# Editing a nanobody against a RimJ/RimL family N-acetyltransferase

The target is a RimJ/RimL family protein N-acetyltransferase from Hyphomicrobiales.

Target sequence: MSAAVIPTLETPRLTLRGFAPGDVETFAGFYASEASRFVGGPEDLVSTWKRIAAYAGCWSLRGYGKFVVVEKASGRTVGIVGPTFPEGWPEPEIGWTVLPEFEGRGYAAEAALRAITFVYDELGWSTAMSAIFPGNNRSFRLADRLGARHEGAVEVKPYGMLEIWRHLAPADFRAHHARIQ

Starting nanobody, numbered sequentially along the chain: QVQLQESGGGLVQAGGSLRLSCAASGRTFSTYNMGWFRQAPGKEREFVATILGGGDRTYYTDSVKGRFTISRDNAKNTVYLQMNSLKPDDTAVYYCAAVPGFTRFVLSPAYYKYWGQGTQVTVSS

Modelled complex:
């Protein structure tokens, strides 16, 4: 069986696509800067390459992975969203990263909603969580807005203890999403 | 780590009913997909029924559709198998099993991580 083609997902303002040549360079400035502190940076370019390669490689190793988020109107890269599951982690997590110049536009919420819908509706998952760095209040607020509940902390190597936010189960998640439309 | 304990098995006449229970202990029960599997003498362990962590989706092997109902009570950390219209062919050891809810592979015993010790169901003619 061939691996599934990496799907392209759509929202009203965003396209979620697989990683492509040049994405490492696009994200290098972010991961080298203090803005990346809540996703394990700052880090050097080789570490960023390894990170992006792992995000892309998850598709080959597990049949799912993270997406690059692109703004439809401009064609500009906005961030990264979706599941990742390195060996040795307790379970997969749904992550969201929006580059600083695109913050405050609701893009993280829009992308995260679509990615969680993907794992529930297309991958058949019955649960999902996000592993959030201590002190990342912006992400705690987004998790809360999506209906997630804080579940405690778990060690997630190499980052140490991260705060686990459990997303609503599929039926409750769909009901929550329908209510805010 | 999840520990599972089945109960409710026994001897019943054909056409009768039994309700199996599986008590789970350990971490968050609601994030696990739960299944019932059975093994008759001389046969491989086979899928009977599965219920997903949210309780909103269930799956049944063809031979039990319409007769068996799987359900769960996440507050009591318990999954049930209501077995009606029992037939001698339903005679088997019934096993409760769990797999984390981040998979679509819920029908095969090979994907389940945690198992109970089993409870015997015997259906006499």
């Amino acid at each position: 069986m061939s691996a599934a083609v990496i799907p392209t997902l759509e929202t009203p303002r965003l396209t979620l696509r697989g990683f492509a040549p040049g994405d490492v360079e696009t994200f290098a400035g972010f991961y080298a800067s203090e803005a990346s502190r809540f996703v394990g940076g700052p880090e050097d370019l080789v570490s960023t390459w390894k990170r992006i390669a792992a995000y892309a490689g998850c598709w080959s190793l597990r049949g799912y992975g993270k997406f690059v988020v692109v703004e439809k109107a401009s064609g500009r890269t906005v961030g990264i969203v979706g599941p990742t599951f390195p060996e040795g982690w307790p379970e997969p997590e749904i992550g969201w990263t929006v580059l600083p110049e695109f913050e405050g536009r609701g893009y993280a919420a829009e992308a995260a909603l679509r990615a969680i819908t993907f794992v529930y509706d297309e991958l058949g998952w019955s649960t999902a969580m996000s592993a959030i760095f201590p002190g990342n209040n912006r992400s705690f607020r987004l998790a809360d807005r999506l209906g997630a509940r804080h579940e405690g902390a778990v060690e997630v190597k190499p980052y140490g203890m991260l705060e686990i936010w459990r997303h609503l189960a599929p039926a409750d998640f769909r009901a929550h999403h329908a209510r805010i439309q | 780590q999840v520990q599972l304990q089945e109960s409710g098995g026994g001897l019943v006449q054909a056409g009768g009913s039994l309700r199996l229970s599986c008590a789970a202990s350990g971490r968050t029960f609601s994030t696990y997909n739960m299944g019932w599997f059975r093994q008759a003498p001389g046969k491989e362990r086979e899928f009977v029924a599965t219920i997903l962590g949210g309780g909103d989706r269930t799956y049944y092997t063809d031979s039990v559709k319409g007769r068996f109902t799987i359900s769960r009570d996440n507050a009591k950390n318990t999954v049930y198998l209501q077995m009606n219209s029992l037939k001698p062919d339903d005679t088997a050891v019934y096993y409760c099993a769990a797999v984390p809810g981040f998979t679509r592979f819920v029908l095969s015993p090979a994907y389940y991580k945690y198992w109970g010790q089993g409870t015997q169901v015997t259906v006499s003619s």

Every structure here is predicted, and every verdict on binding is computed from those structures rather than measured.

## 1. G101→Y/F102→W

Does G101→Y/F102→W, in CDR3, give a better, worse or equivalent binder? The prediction is a better one.

G101 hydrogen-bonds to target S126 through its backbone. Y101 instead hydrogen-bonds to target E91 and rests against E91, W125 and T127. W102 keeps phenylalanine's target partners: F85, E91, P92 and W125. The pose shifts, bringing binder S30, L52 and R57 into contact, while binder N33 loses its bond to target S126. The added aromatic bulk probably buries more surface, though neither edit can be credited alone. This mutant becomes the template.

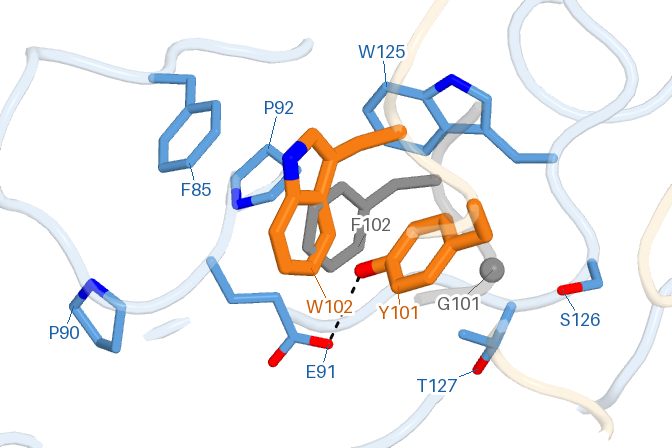
G101→Y/F102→W near target F85, E91, W125 and T127, with old side chains gray, new ones orange and target residues blue. Here and below, any dashes link polar atoms that lie close in one sampled model; a bond that most other predictions lack is treated as absent in the text.

## 2. W102→E/F105→Y

Does W102→E/F105→Y make the nanobody stickier? No, it is predicted to be far less sticky.

The mutant has no reliable pose to inspect. In the template, F105 only grazes target R62, whereas W102 sits among the target's rings, beside E91. A glutamate there plausibly sacrifices nonpolar contact and brings two negative charges together.

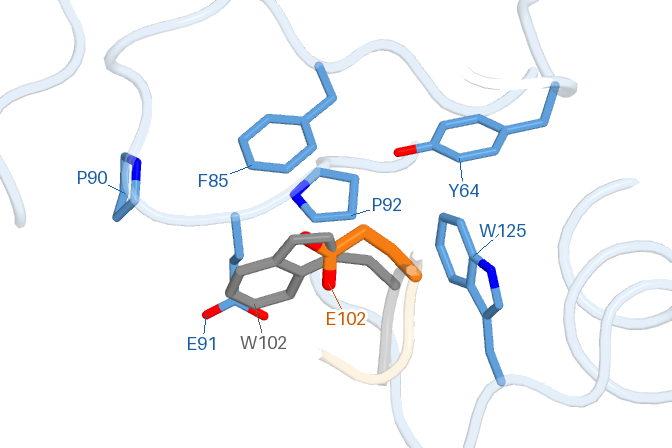
W102→E beside target F85, E91, P92 and W125.

## 3. S30→Y/G54→A

Is S30→Y/G54→A likely to gain or lose affinity? A gain is predicted.

In CDR1, Y30 keeps serine's backbone hydrogen bond to target S126 and also leans on T127. In CDR2, A54 settles against target S126, which glycine hardly reaches. Binder R57 gains a hydrogen bond to the backbone of target Y120. Both edits seem to fill spare room, and both join the template.

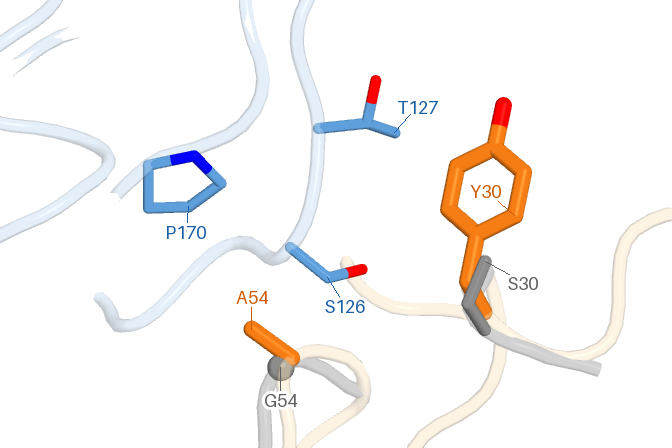
S30→Y/G54→A with target S126, T127 and P170.

## 4. T31→M

Might T31→M be expected to bind more poorly? No, it is expected to bind better.

T31, in CDR1, only brushes target S126 and T127. Methionine lies against T127, probably because its longer, flexible side chain spans a gap that threonine cannot. M31 is carried forward.

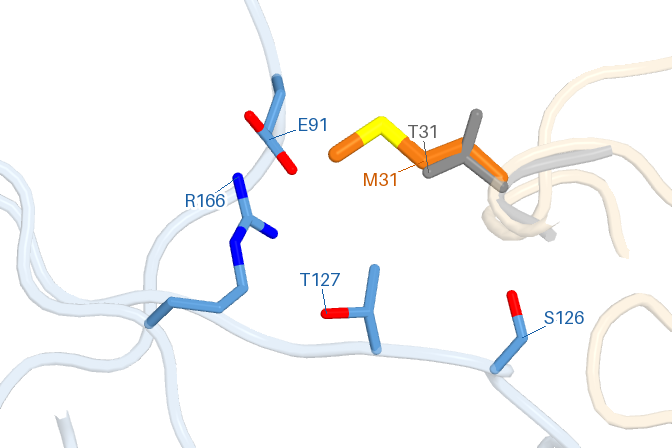
T31→M near target S126, T127 and R166.

## 5. Y101→G/W102→F

If the template acquires Y101→G/W102→F, which way does binding move? Steeply downward, in the prediction.

F102 touches the same target residues as tryptophan, but G101 trades all of tyrosine's contacts for a backbone hydrogen bond to target S126. Binder Y30 moves from target T127 to A169, and binder A54 leaves S126. This points toward position 101, without separating the two edits. The template stays unchanged.

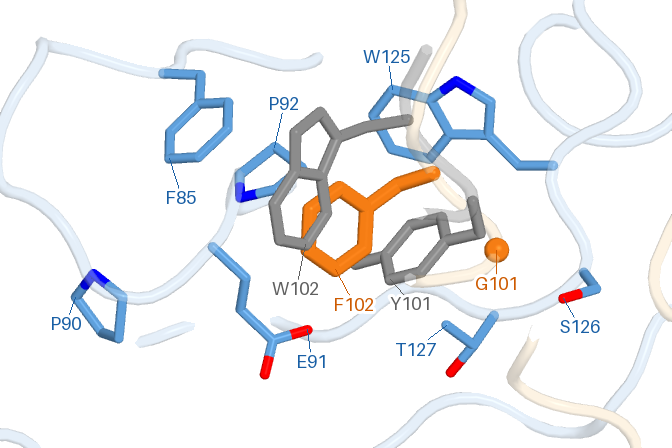
Y101→G/W102→F among target F85, E91, W125 and S126.

## 6. R57→K/Y101→G

Is the R57→K/Y101→G mutant better, worse or equivalent? It is modelled as a far worse binder.

R57, in CDR2, hydrogen-bonds to the backbone of target Y120 and D121, despite the like charge of target R174 nearby. Lysine lacks arginine's branched set of donors and finds no lasting contact. G101 again gives up the ring's contacts, so lysine's share of the loss is unknown.

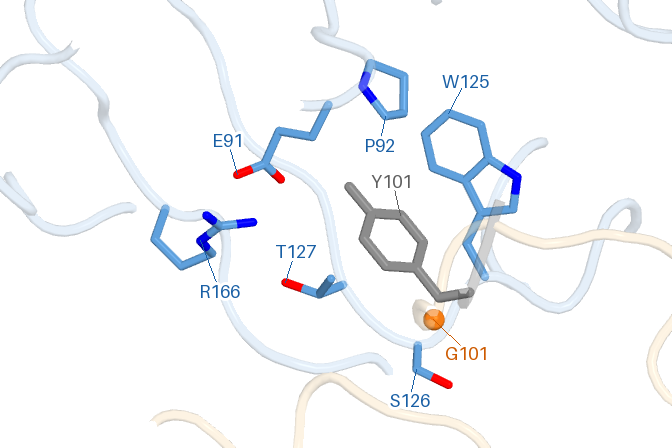
Y101→G beside target E91, W125, S126 and T127.

## 7. M31→L/D56→Y

Does M31→L/D56→Y make for a stickier nanobody? No, it is computed to be much less sticky.

L31 merely skims target T127, where methionine fits closely. Binder position 56 stays at the fringe, near target R174, with either residue. Binder A54 loses target S126, and binder R57 swaps the backbone of target Y120 for that of E122. Leucine's shorter reach may matter, but these modest changes do not fully explain so large a drop.

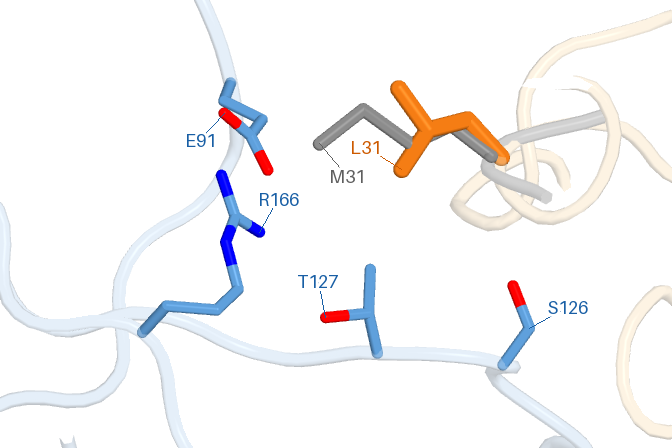
M31→L near target S126, T127 and R166.

## 8. Y30→S/W102→A

Should Y30→S/W102→A gain affinity or lose it? A large loss is predicted.

S30 retains the backbone hydrogen bond to target S126 but no longer covers T127. A102 still meets target P92 and W125, and its backbone bonds to target Y64, yet F85 and E91 are out of reach. One new hydrogen bond apparently cannot replace the surface of two aromatic side chains.

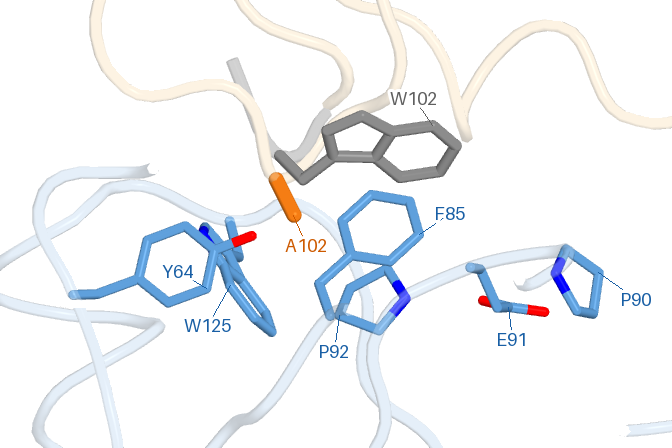
W102→A with target Y64, F85, P92 and W125.

## 9. Y101→V/W102→Y

Might Y101→V/W102→Y bind more poorly? Yes, much poorer binding is expected.

No dependable pose emerges. Valine is probably too short to span target E91, P92, W125 and T127 as Y101 does, and tyrosine at 102 offers a smaller ring than tryptophan. Either edit could be responsible.

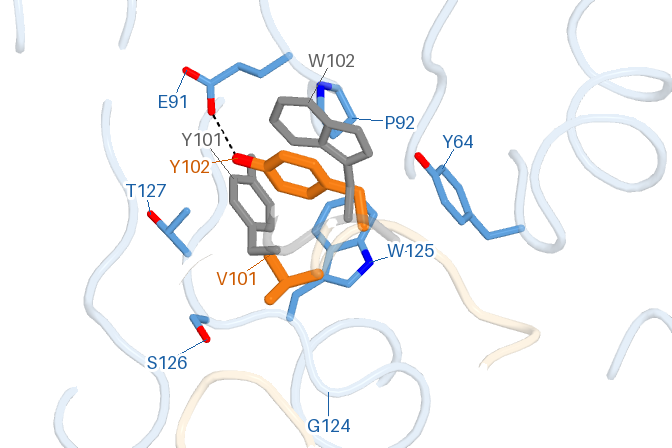
Y101→V/W102→Y near target E91, P92, W125 and T127.

## 10. W102→T

With W102→T added to the template, where does binding go? It is predicted to fall sharply.

Like alanine, threonine keeps target P92 and W125 but loses F85 and E91. Binder Y101 also stops pressing on E91, and binder R104 leaves target G63. This single edit isolates position 102 and suggests that it needs a broad ring to cover the patch and steady its neighbors.

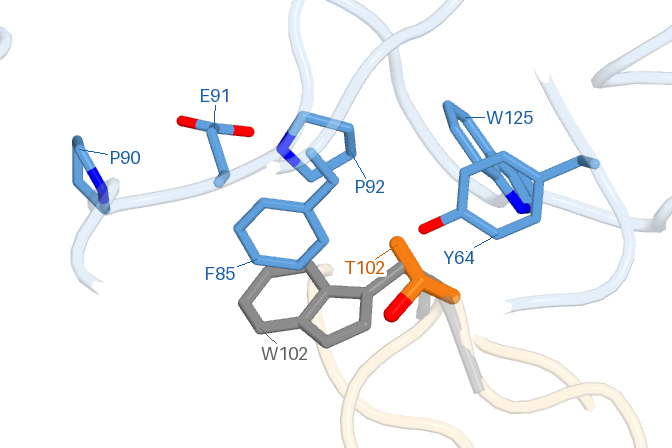
W102→T beside target F85, E91, P92 and W125.

## 11. A54→K/R104→K

Does A54→K/R104→K yield a better binder, a worse one or an equal? A worse one, by prediction.

K54 leaves target S126 for Y120 and P170, hydrogen-bonding to the Y120 backbone and forming a salt bridge with target D121. K104 stays against target G63 and adds a hydrogen bond to its backbone. However, K54 also approaches the positive target R174. That repulsion, with the cost of stripping water from lysine, may outweigh the new bonds.

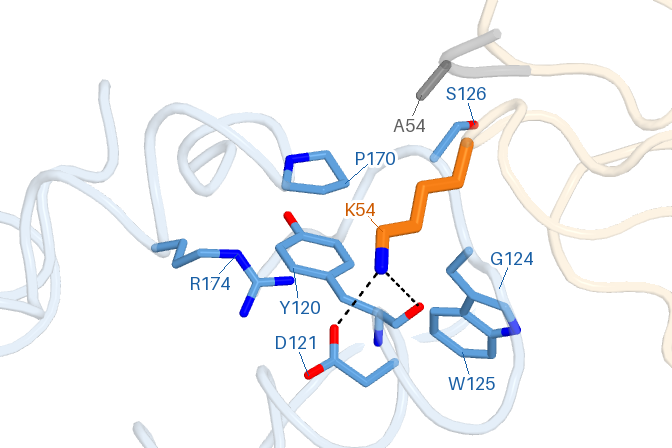
A54→K among target Y120, D121, S126, P170 and R174.

## 12. M31→N/Y101→G

Is the nanobody stickier with M31→N/Y101→G? No, it is expected to be far less sticky.

The mutant cannot be placed with confidence. Both original side chains lie against target T127, so shortening them together plausibly strips support from that part of the loop.

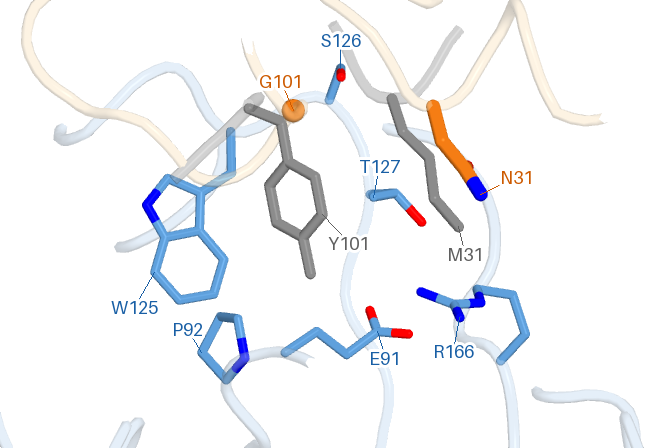
M31→N/Y101→G near target E91, W125 and T127.

## 13. Y101→G

Is Y101→G alone likely to raise or lower affinity? It is predicted to lower it greatly.

Glycine bonds to the backbone of target S126 but forfeits E91, P92, W125 and T127. Binder Y30 and A54 also lose their hold on target S126, and Y30 comes off T127. Tyrosine therefore seems to matter both for its own contacts and for a pose that lets CDR1 and CDR2 engage.

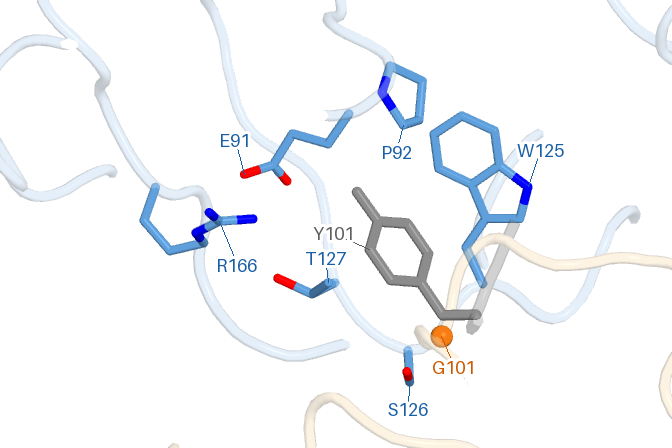
Y101→G with target E91, P92, W125, S126 and T127.

## 14. Y30→F/Y101→A

Could Y30→F/Y101→A weaken binding? Yes, the modelled binding is far weaker.

The pose is too uncertain to read. F30 preserves a ring that could meet target T127, whereas A101 loses both its ring and the hydroxyl suited to target E91. Given the result with glycine, position 101 is the likelier cause.

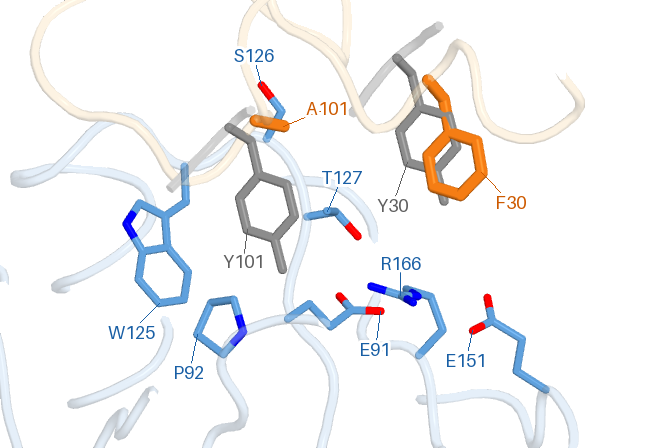
Y30→F/Y101→A beside target E91, W125, S126 and T127.

## 15. L52→S/Y101→L

Suppose the template takes on L52→S/Y101→L: which way does binding shift? Far downward, according to the prediction.

No trustworthy pose is found. Serine may be too small to replace L52 against target G124. Leucine at 101 is nonpolar, but has neither a flat ring nor a side-chain donor for target E91.

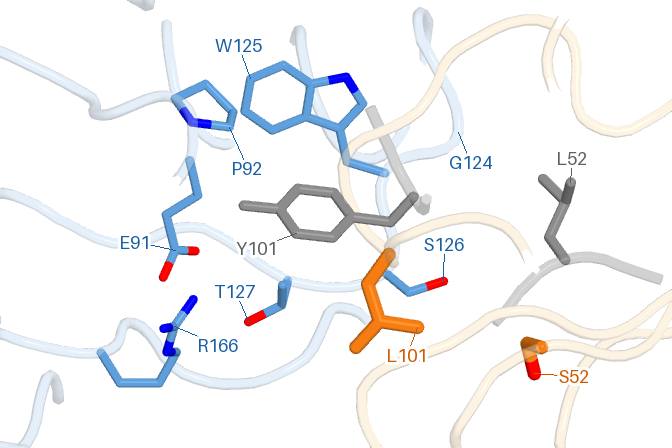
L52→S/Y101→L near target E91, G124 and W125.

## 16. Y101→Q

Does Y101→Q leave the binder better, worse or unchanged? It is computed to be far worse.

Glutamine could in principle donate a hydrogen bond to target E91, as tyrosine does, yet no convincing pose appears. A donor without the aromatic ring seems insufficient.

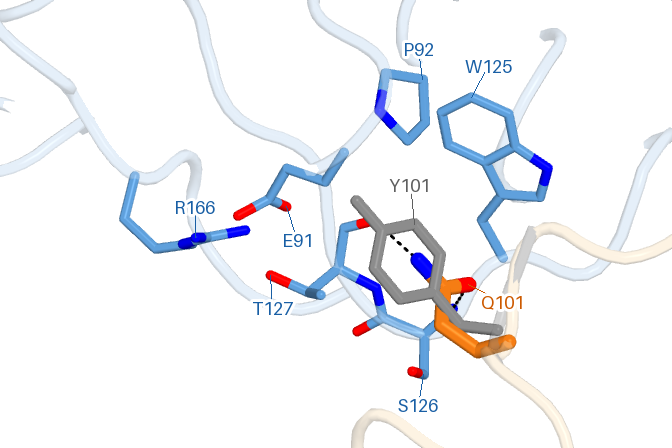
Y101→Q with target E91, P92, W125 and T127.

## 17. L52→Y/Y101→H

Does L52→Y/Y101→H make the nanobody stickier? No, its predicted grip is much weaker.

Y52 meets target G124 just as leucine does. H101 keeps target W125 and T127 but loses E91 and P92, turning instead to S126 and hydrogen-bonding to its backbone. Binder A54 slips off S126. The smaller ring apparently cannot bridge both target loops, although Y52 may share the blame.

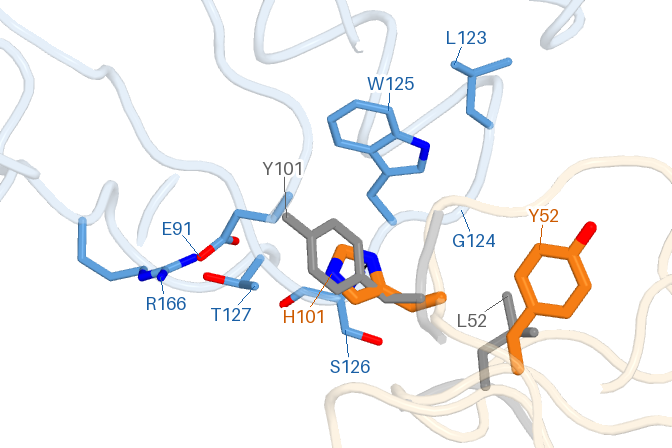
L52→Y/Y101→H among target E91, G124, W125 and S126.

## What this target wants

The best design is mutant 4, carrying S30→Y/T31→M/G54→A/G101→Y/F102→W. Its interface is confidently modelled, and it is predicted to bind far better than the starting nanobody.

Final sequence: QVQLQESGGGLVQAGGSLRLSCAASGRTFYMYNMGWFRQAPGKEREFVATILGAGDRTYYTDSVKGRFTISRDNAKNTVYLQMNSLKPDDTAVYYCAAVPYWTRFVLSPAYYKYWGQGTQVTVSS

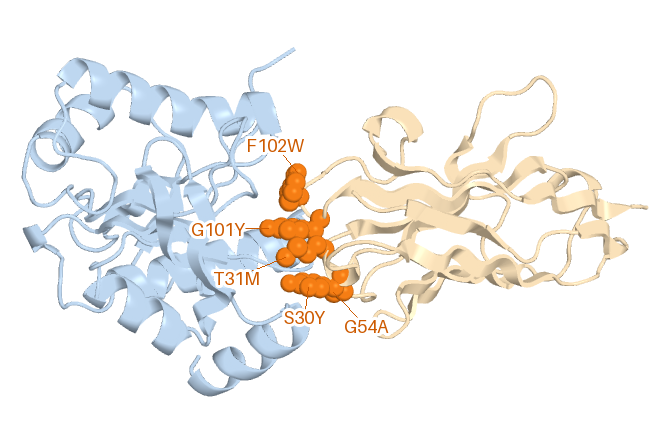
The final complex, with the target pale blue, the binder pale orange and side chains that differ from the start as orange spheres.

The predictions favor two large aromatics in CDR3. Tyrosine at 101 bridges the target's E91–P92 and W125–T127 loop segments and hydrogen-bonds to E91. Tryptophan at 102 covers target F85, E91, P92 and W125, though its advantage over phenylalanine is never tested alone.

Around this core, they favor a long, flexible methionine at 31 against target T127, and the pairing of an aromatic Y30 with a small A54 around target S126. Binder L52, R57 and R104 supply further contacts, but their individual worth is unresolved.

The predictions argue against shrinking position 101 or putting a small or acidic residue at 102. Less firmly, they disfavor a lysine at 54, close to target R174. Here, new hydrogen bonds do not appear to make up for lost close packing.